A leucine on one helix of the target, subunit IIA of a PTS sugar transporter from Lactobacillus crispatus, sits at the center of the site where a nanobody is modelled to bind. Nothing here is measured: a computational model predicts the structures and judges each change in binding from them.

Target: FLRLSTLFDGKLIYLLKDKLTKEKVLDLMIDDLEKYHYVESDFRDNVYKREDLYSTAIGGGIAIPHPIKYAATQSKVSFARLNEPIKWDDKNMINVIKLRN

Starting nanobody: QVQLQESGGGLVQAGGSLRLSCAASAAIGPFYLMGWYRQAPGKERAAAAAAKSGGGTNAADSVKGRFTISRDNAKNTVYLQMNSLKPEDTAVYYCAAFEGPDSYFLYWGQGTQVTVSS

This is the structural model for those sequences.
Amino acid sequence: FLRLSTLFDGKLIYLLKDKLTKEKVLDLMIDDLEKYHYVESDFRDNVYKREDLYSTAIGGGIAIPHPIKYAATQSKVSFARLNEPIKWDDKNMINVIKLRN
Amino acid sequence: QVQLQESGGGLVQAGGSLRLSCAASAAIGPFYLMGWYRQAPGKERAAAAAAKSGGGTNAADSVKGRFTISRDNAKNTVYLQMNSLKPEDTAVYYCAAFEGPDSYFLYWGQGTQVTVSS
């Protein structure tokens, strides 16, 4: 079970002003999940394996990256808002990212 | 519970073609995303190709132009047409299905071996 109060953590909220790349944003968000011990060691690989299959852009400037299998020690959601939209795939520019472990 | 069963693998000469099938035990129309991963000897599973329920496909750069994925909802089957096969395409190919856009992998097939000889 997830409770809403345990899902959100203020240190996993990012307001990013610099222009970045898809990989740089994902890596910085994942680095923090590893640093805080919220994810298992295979989490990064599983997020990229899922993204490589089919982009997680859902329209409206939003991407929802997630792993191909559960790999969390605690369920959390990371949220980023980008001042400079970034190319996520061939069709989508993204300024909001919801990463779920 | 949905079961996925791959078929159509085998031994083929470089330059040849194979068509893989993934038959589902239930309707596939509701699945947001279905696709194929492959695992070469000594490597981790890697994405190969996928199709969304509303259309739209993706293929890994290493197979673009050579592999074509399609869904046949009437037959509850996803196909991977593999042309111009290369020895580096040798792998176990796994079918995967995802219920929603923010869902983990929910179902895997058992895998089918593809071996491409030079």
């Amino acid at each position: 079970f997830l409770r809403l109060s345990t899902l959100f953590d203020g240190k996993l909220i990012y307001l990013l002003k610099d222009k970045l790349t898809k990989e740089k944003v994902l890596d910085l968000m994942i680095d923090d999940l590893e640093k805080y011990h919220y994810v298992e060691s295979d989490f990064r690989d599983n997020v990229y394996k899922r993204e490589d299959l089919y982009s997680t852009a859902i329209g409206g400037g939003i991407a929802i990256p997630h792993p191909i299998k559960y790999a969390a020690t605690q369920s959390k959601v990371s949220f980023a808002r980008l001042n400079e939209p970034i190319k996520w795939d061939d069709k989508n520019m993204i300024n909001v990212i919801k990463l779920r472990n | 519970q949905v079961q996925l069963q791959e078929s159509g693998g085998g031994l083929v000469q470089a330059g040849g073609s194979l068509r893989l099938s993934c038959a589902a035990s239930a309707a596939i129309g509701p699945f947001y995303l279905m696709g194929w991963y492959r695992q070469a000897p000594g490597k981790e599973r890697a994405a190969a190709a996928a199709a969304k329920s509303g259309g739209g496909t993706n293929a890994a750069d290493s197979v673009k132009g050579r592999f074509t994925i399609s869904r046949d909802n009437a037959k509850n089957t996803v196909y991977l047409q593999m042309n111009s096969l290369k020895p580096e395409d040798t792998a176990v190919y796994y079918c995967a299905a995802f219920e929603g856009p923010d869902s983990y992998f929910l179902y895997w097939g058992q895998g089918t071996q593809v071996t491409v000889s030079s």

Numbering is sequential along each chain, rather than by an antibody scheme. That leucine is target Leu53, which with neighboring Tyr54 forms a patch covered by binder residues including Leu33, Ala50, Asn58 and Phe98. The binder's CDR3 loop also reaches toward target Ile64, Pro67, Tyr70 and Lys98.

Substitutions are always in the binder. Each step modifies the template, the best design so far, and only a variant that comes out ahead replaces it.

## Step 1: across CDR2 and CDR3

A50M/G56I/P101Q is predicted to be severely damaging. No reliable complex emerges, so the new contacts are unknown. Binder Ala50 lies against target Leu53 and Tyr54, where methionine may not fit, while Gly56 and Pro101 only graze the target. Any of the three could be responsible.

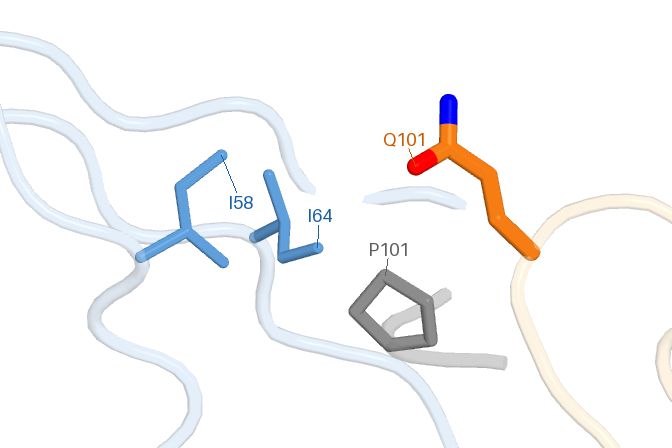
P101Q is overlaid on the template's pose near target Ile58 and Ile64, with the old side chain gray, the new one orange and target residues blue. Throughout, dashed lines are the polar contacts of just the one model drawn; only those that persist from model to model count as bonds in the text.

## Step 2: positions 56 and 98

G56Y/F98V is predicted to be tolerated, with essentially no change, so the template stays. Like the glycine before it, binder Tyr56 only brushes target Tyr54. Valine loses Phe98's contact with target Arg50 and Leu53, but binder Phe105 takes over both, perhaps compensating.

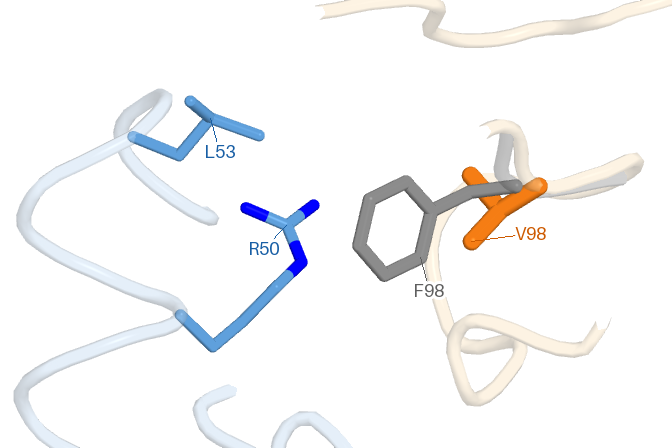
F98V is shown with target Arg50 and Leu53.

## Step 3: positions 58 and 104

With N58Y/Y104L, predicted binding is much weaker, and the pose becomes uncertain. In the template, binder Asn58 hydrogen-bonds to the backbone of target Asp52 and Leu53, while binder Tyr104 rests on target Pro67 and Tyr70 and bonds to the Asn101 backbone. Disturbing either set of contacts could be costly.

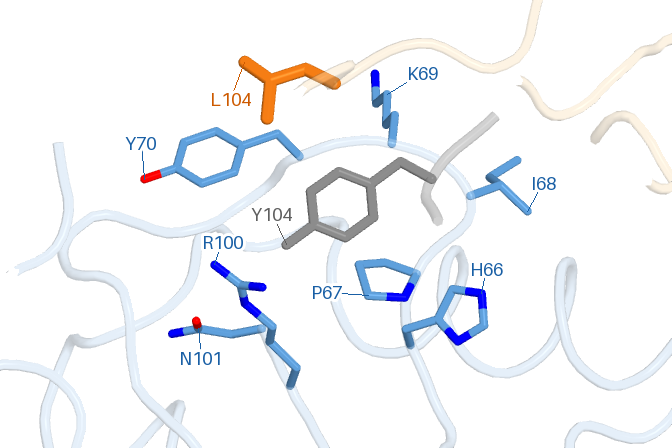
Y104L is overlaid on the template's pose near target Pro67, Tyr70 and Asn101.

## Step 4: positions 33 and 98

L33I/F98H comes out behind in the prediction. The model cannot place this variant confidently. Both original side chains touch target Leu53, so isoleucine's different branching or histidine's polarity may spoil that hydrophobic fit.

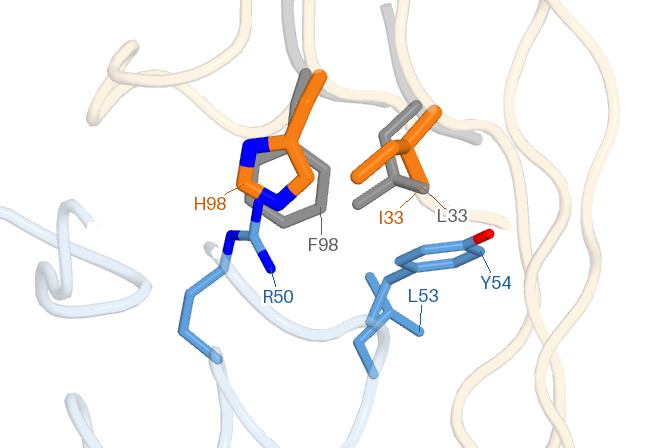
L33I/F98H is shown with target Arg50, Leu53 and Tyr54.

## Step 5: positions 55 and 105

Predicted binding is far weaker for G55W/F105T, which has no dependable pose. Neither original residue touches the target consistently, so lost contacts offer no explanation. Replacing a flexible glycine with tryptophan might distort CDR2.

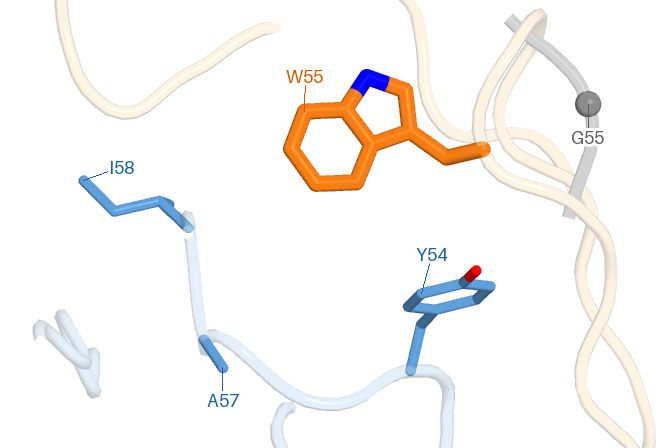
G55W is overlaid on the template's pose near target Tyr54, Ala57 and Ile58.

## Step 6: positions 28 and 103

I28T/S103L is predicted to be advantageous and becomes the template. Neither new side chain holds a contact. Instead, binder Trp108 gains target Ile68, while binder Tyr104 lets go of target Pro67 and Asn101. The loop may be settling differently, but these contacts do not clearly explain the gain.

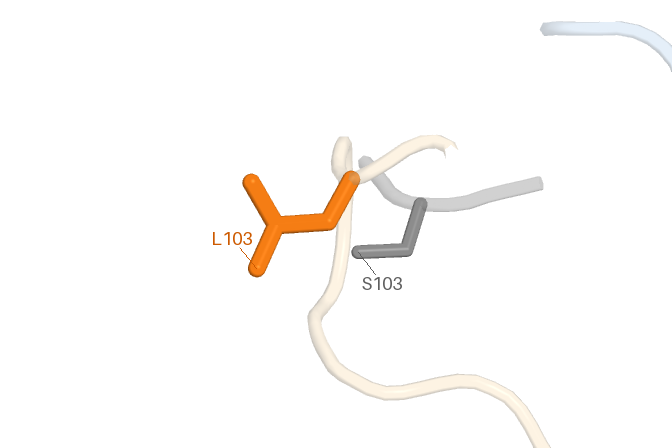
S103L is shown with no target residue close enough to draw.

## Step 7: the CDR3 tip

P101T/D102F is predicted to be damaging. Binder Phe102 still touches target Ile64 and lies against target Lys98, but cannot form aspartate's salt bridge to that lysine. Threonine at 101 retains only a glancing contact with target Ile64. The lost charge pair or the loss of proline's rigidity may matter.

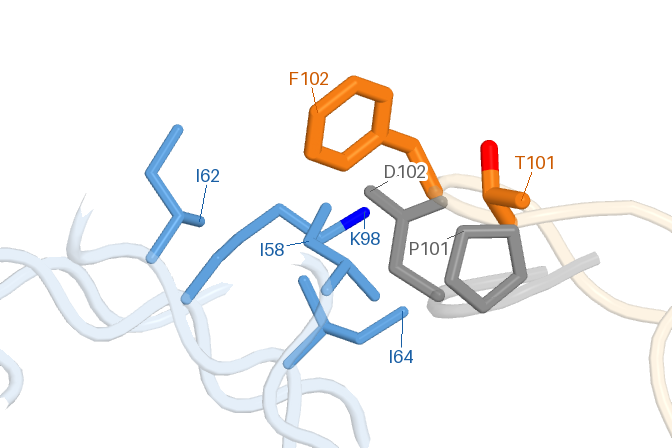
P101T/D102F is shown near target Ile64 and Lys98, with the old binder overlaid on the new pose.

## Step 8: positions 50 and 104

A50P/Y104F falls far behind in the prediction, without a credible pose. Proline could disrupt the binder strand facing target Leu53 and Tyr54. Phenylalanine removes the hydroxyl of binder Tyr104, which in this template lies against target Arg100. Their effects cannot be separated.

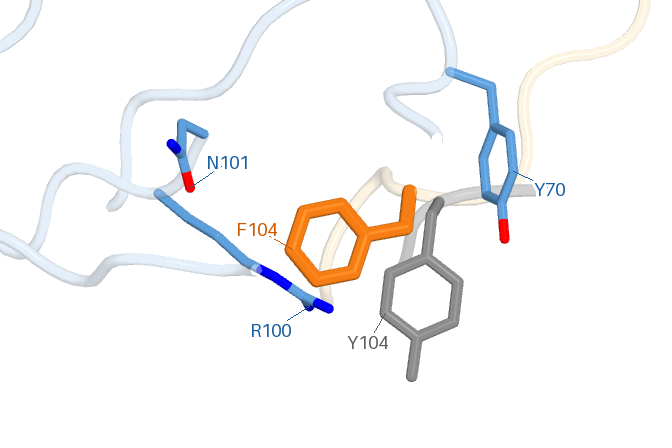
Y104F is overlaid on the template's pose near target Tyr70, Arg100 and Asn101.

## Step 9: positions 54 and 105

G54D/F105T makes predicted binding stronger, and both substitutions carry forward. Neither position steadily touches the target, but target Arg100 gains a salt bridge from binder Asp102 and a hydrogen bond from binder Tyr104, suggesting an indirect benefit. F105T also appeared in step 5, so Trp55 is the likelier culprit there, although the template differed.

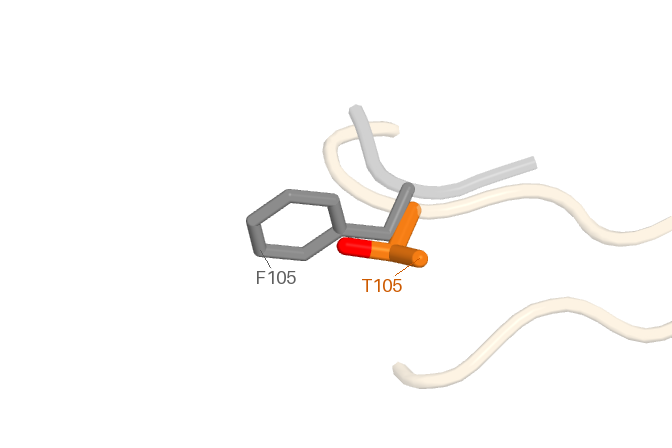
F105T is shown with no target residue near enough to draw.

## Step 10: all three CDRs

The prediction rates L33W/T57V/L103I as strongly damaging. No trustworthy pose remains. Binder Leu33 sits against target Tyr54, whereas Thr57 and Leu103 make only marginal contacts. Crowding by the much larger tryptophan is a plausible cause.

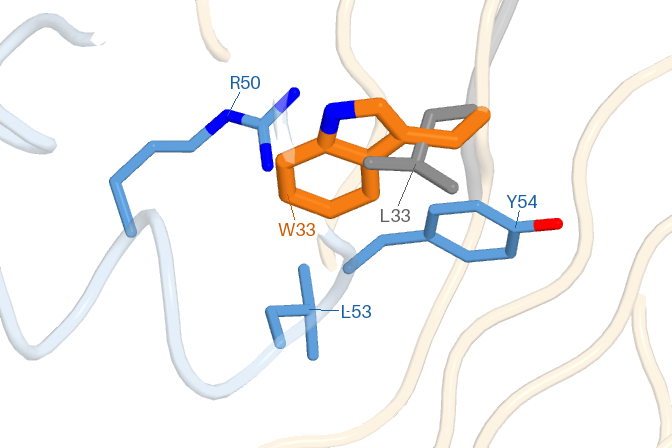
L33W is overlaid on the template's pose near target Arg50, Leu53 and Tyr54.

## Step 11: neighbors in CDR2

For T57F/N58F, predicted binding is much weaker. The binder's placement becomes uncertain, and phenylalanine cannot supply Asn58's hydrogen bonds to the backbone of target Asp52 and Leu53. Together with step 3, this suggests a need for a small polar side chain, though neither step isolates position 58.

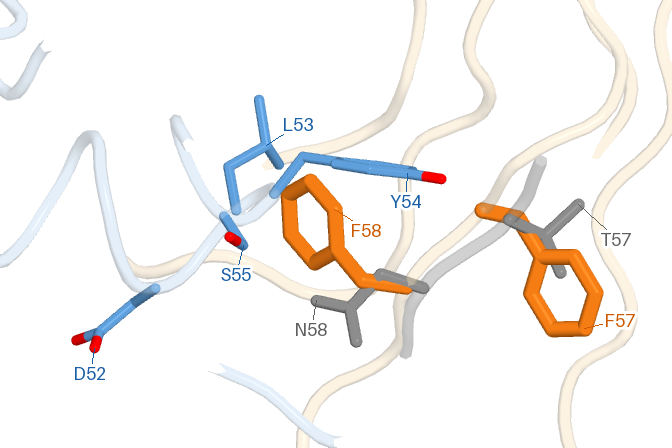
T57F/N58F is overlaid on the template's pose near target Asp52, Leu53 and Tyr54.

## Step 12: positions 98 and 103

F98H/L103F comes out behind in the prediction. Binder His98 loses target Leu53 and only skims Arg50 and His66, while binder Phe103 finds no lasting partner. The salt bridge and hydrogen bond to target Arg100 also disappear. As in step 4, histidine seems a poor match for the leucine.

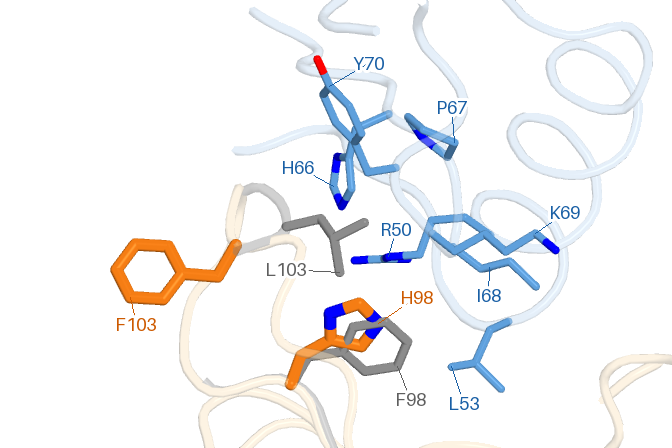
F98H/L103F is shown with target residues including Arg50, Leu53 and His66.

## Step 13: positions 101 and 102

Predicted binding is weaker with P101W/D102Y. Binder Trp101 settles against target Ile58 and Ile64, but Tyr102 loses aspartate's salt bridges to target Lys98 and Arg100. Binder Tyr104 also gives up its Arg100 hydrogen bond while gaining target His66. The added packing apparently does not cover these losses.

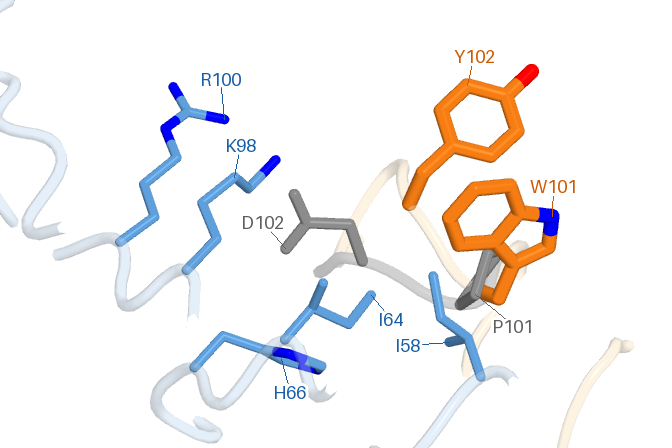
P101W/D102Y is shown near target Ile58, Ile64, Lys98 and Arg100.

## Step 14: positions 29, 103 and 106

G29P/L103S/L106D comes out ahead in the prediction and is the new template. The restored binder Ser103 makes a backbone hydrogen bond with target His66, and binder Tyr104 spreads over target Pro67, Ile68 and Lys69. Binder Pro29 and Asp106 have no steady contacts. Better seating of CDR3 may outweigh losing Leu106's contact with target Ile68 and Asp102's salt bridge to target Arg100.

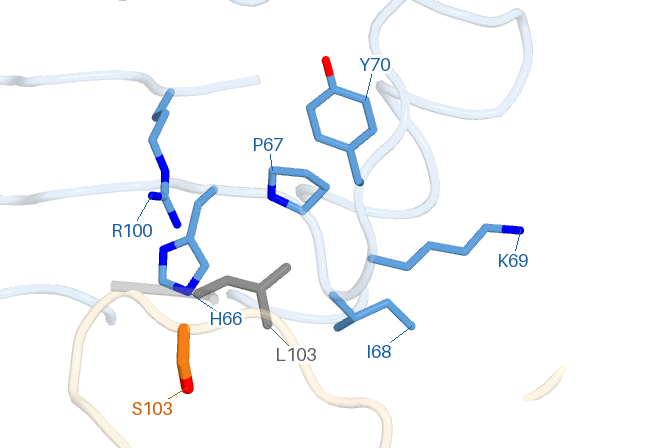
L103S is shown with target His66 through Tyr70 and Arg100.

## Step 15: positions 98 and 105

F98K/T105W is predicted to be heavily damaging. Binder Phe98 covers target Arg50, Leu53 and Ile68; lysine trades this for a hydrogen bond to target His66 and brings positive charge near target Arg100. Tryptophan loses binder Thr105's main-chain hydrogen bond with target Ile68, and binder Tyr104 leaves that isoleucine too. Small gains elsewhere evidently do not compensate.

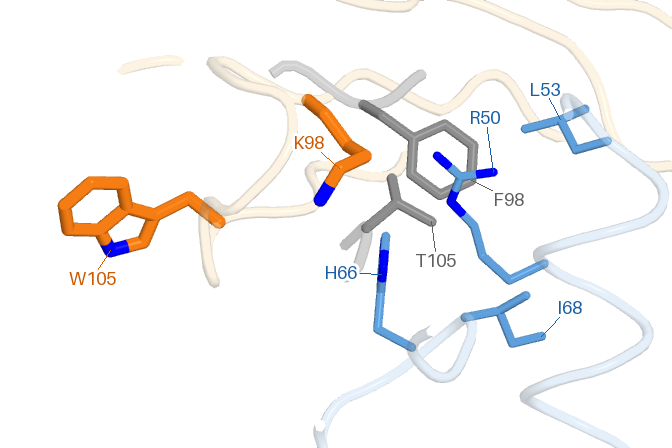
F98K/T105W is shown with target Arg50, Leu53, His66 and Ile68.

## Step 16: positions 50 and 98

A50Q/F98D leaves predicted binding far weaker, with no well-defined complex. Both substitutions put polar groups where the template touches target Leu53. Aspartate might seem a partner for target Arg50, but burying a charge between target Leu53 and Ile68 would probably be expensive.

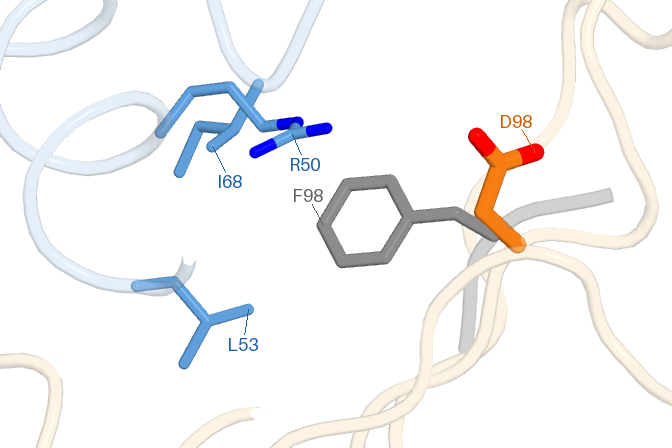
F98D is overlaid on the template's pose near target Arg50, Leu53 and Ile68.

## Step 17: positions 53 and 105

The prediction puts S53N/T105F behind the template. Binder position 53 stays off the target. Phe105 loses the main-chain bond to target Ile68, binder Ser103 releases target His66, and binder Tyr104 leaves target Ile68 and Lys69. Although binder Asp102 regains target Ile64 and Arg100, a bulky ring at 105 again appears to unseat the loop.

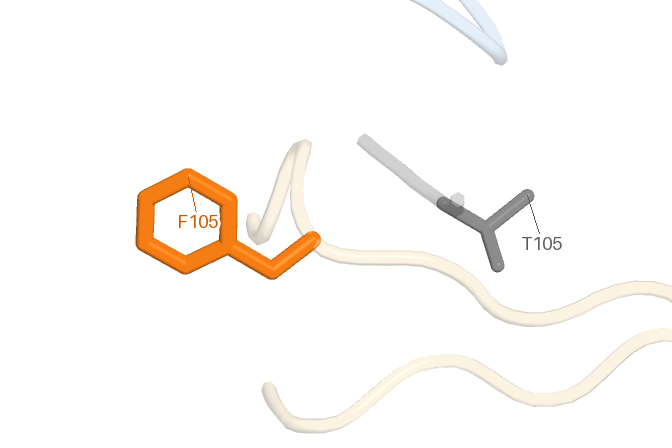
T105F is shown with the old binder overlaid on the new pose and no target residue close enough to draw.

## Step 18: positions 102 and 105

D102R/T105V is predicted to be advantageous, and both substitutions are kept. Valine, shaped like threonine but nonpolar, preserves the main-chain bond to target Ile68 and adds packing against it. Binder Arg102 keeps a backbone hydrogen bond with target Arg100 and gains Ile64, while binder Leu33 regains target Leu53. The extra packing may outweigh arginine's proximity to positively charged target Lys98.

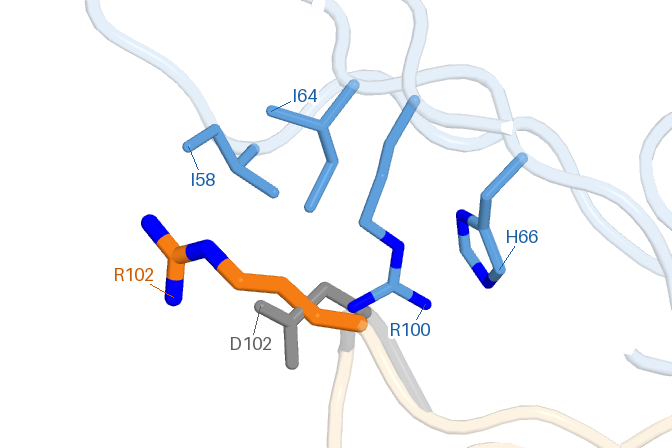
D102R is shown with target Ile58, Ile64, His66 and Arg100.

## What the predictions favor

The step 18 design is the best overall, with a confidently modelled interface and much stronger predicted binding than the start. It carries I28T/G29P/G54D/D102R/F105V/L106D.

Final nanobody: QVQLQESGGGLVQAGGSLRLSCAASAATPPFYLMGWYRQAPGKERAAAAAAKSDGGTNAADSVKGRFTISRDNAKNTVYLQMNSLKPEDTAVYYCAAFEGPRSYVDYWGQGTQVTVSS

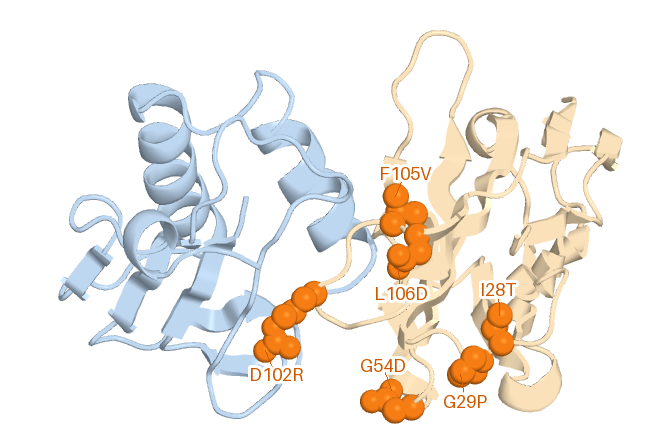
The final complex is shown with the target pale blue, the binder pale orange and side chains differing from the start as orange spheres.

Because substitutions came in groups, preferences at single positions are inferences. Around target Leu53 and Tyr54, the predictions favor binder Leu33, a small Ala50, the hydrogen-bonding Asn58 and a hydrophobic residue at 98, preferably phenylalanine. Binder Tyr37 and Glu44 hold target Lys49, and Ala47 meets target Asp52 and Leu53, but these three were never varied.

Along target His66 to Tyr70, the predictions favor binder Ser103, Tyr104 and a compact residue such as valine at 105, with Trp108 helping to cover target Ile68. Binder position 102 accepts either charge, so a salt bridge there seems dispensable. They disfavor replacing Ala50, polar or charged residues at 98, and aromatic rings at 58, 102 or 105.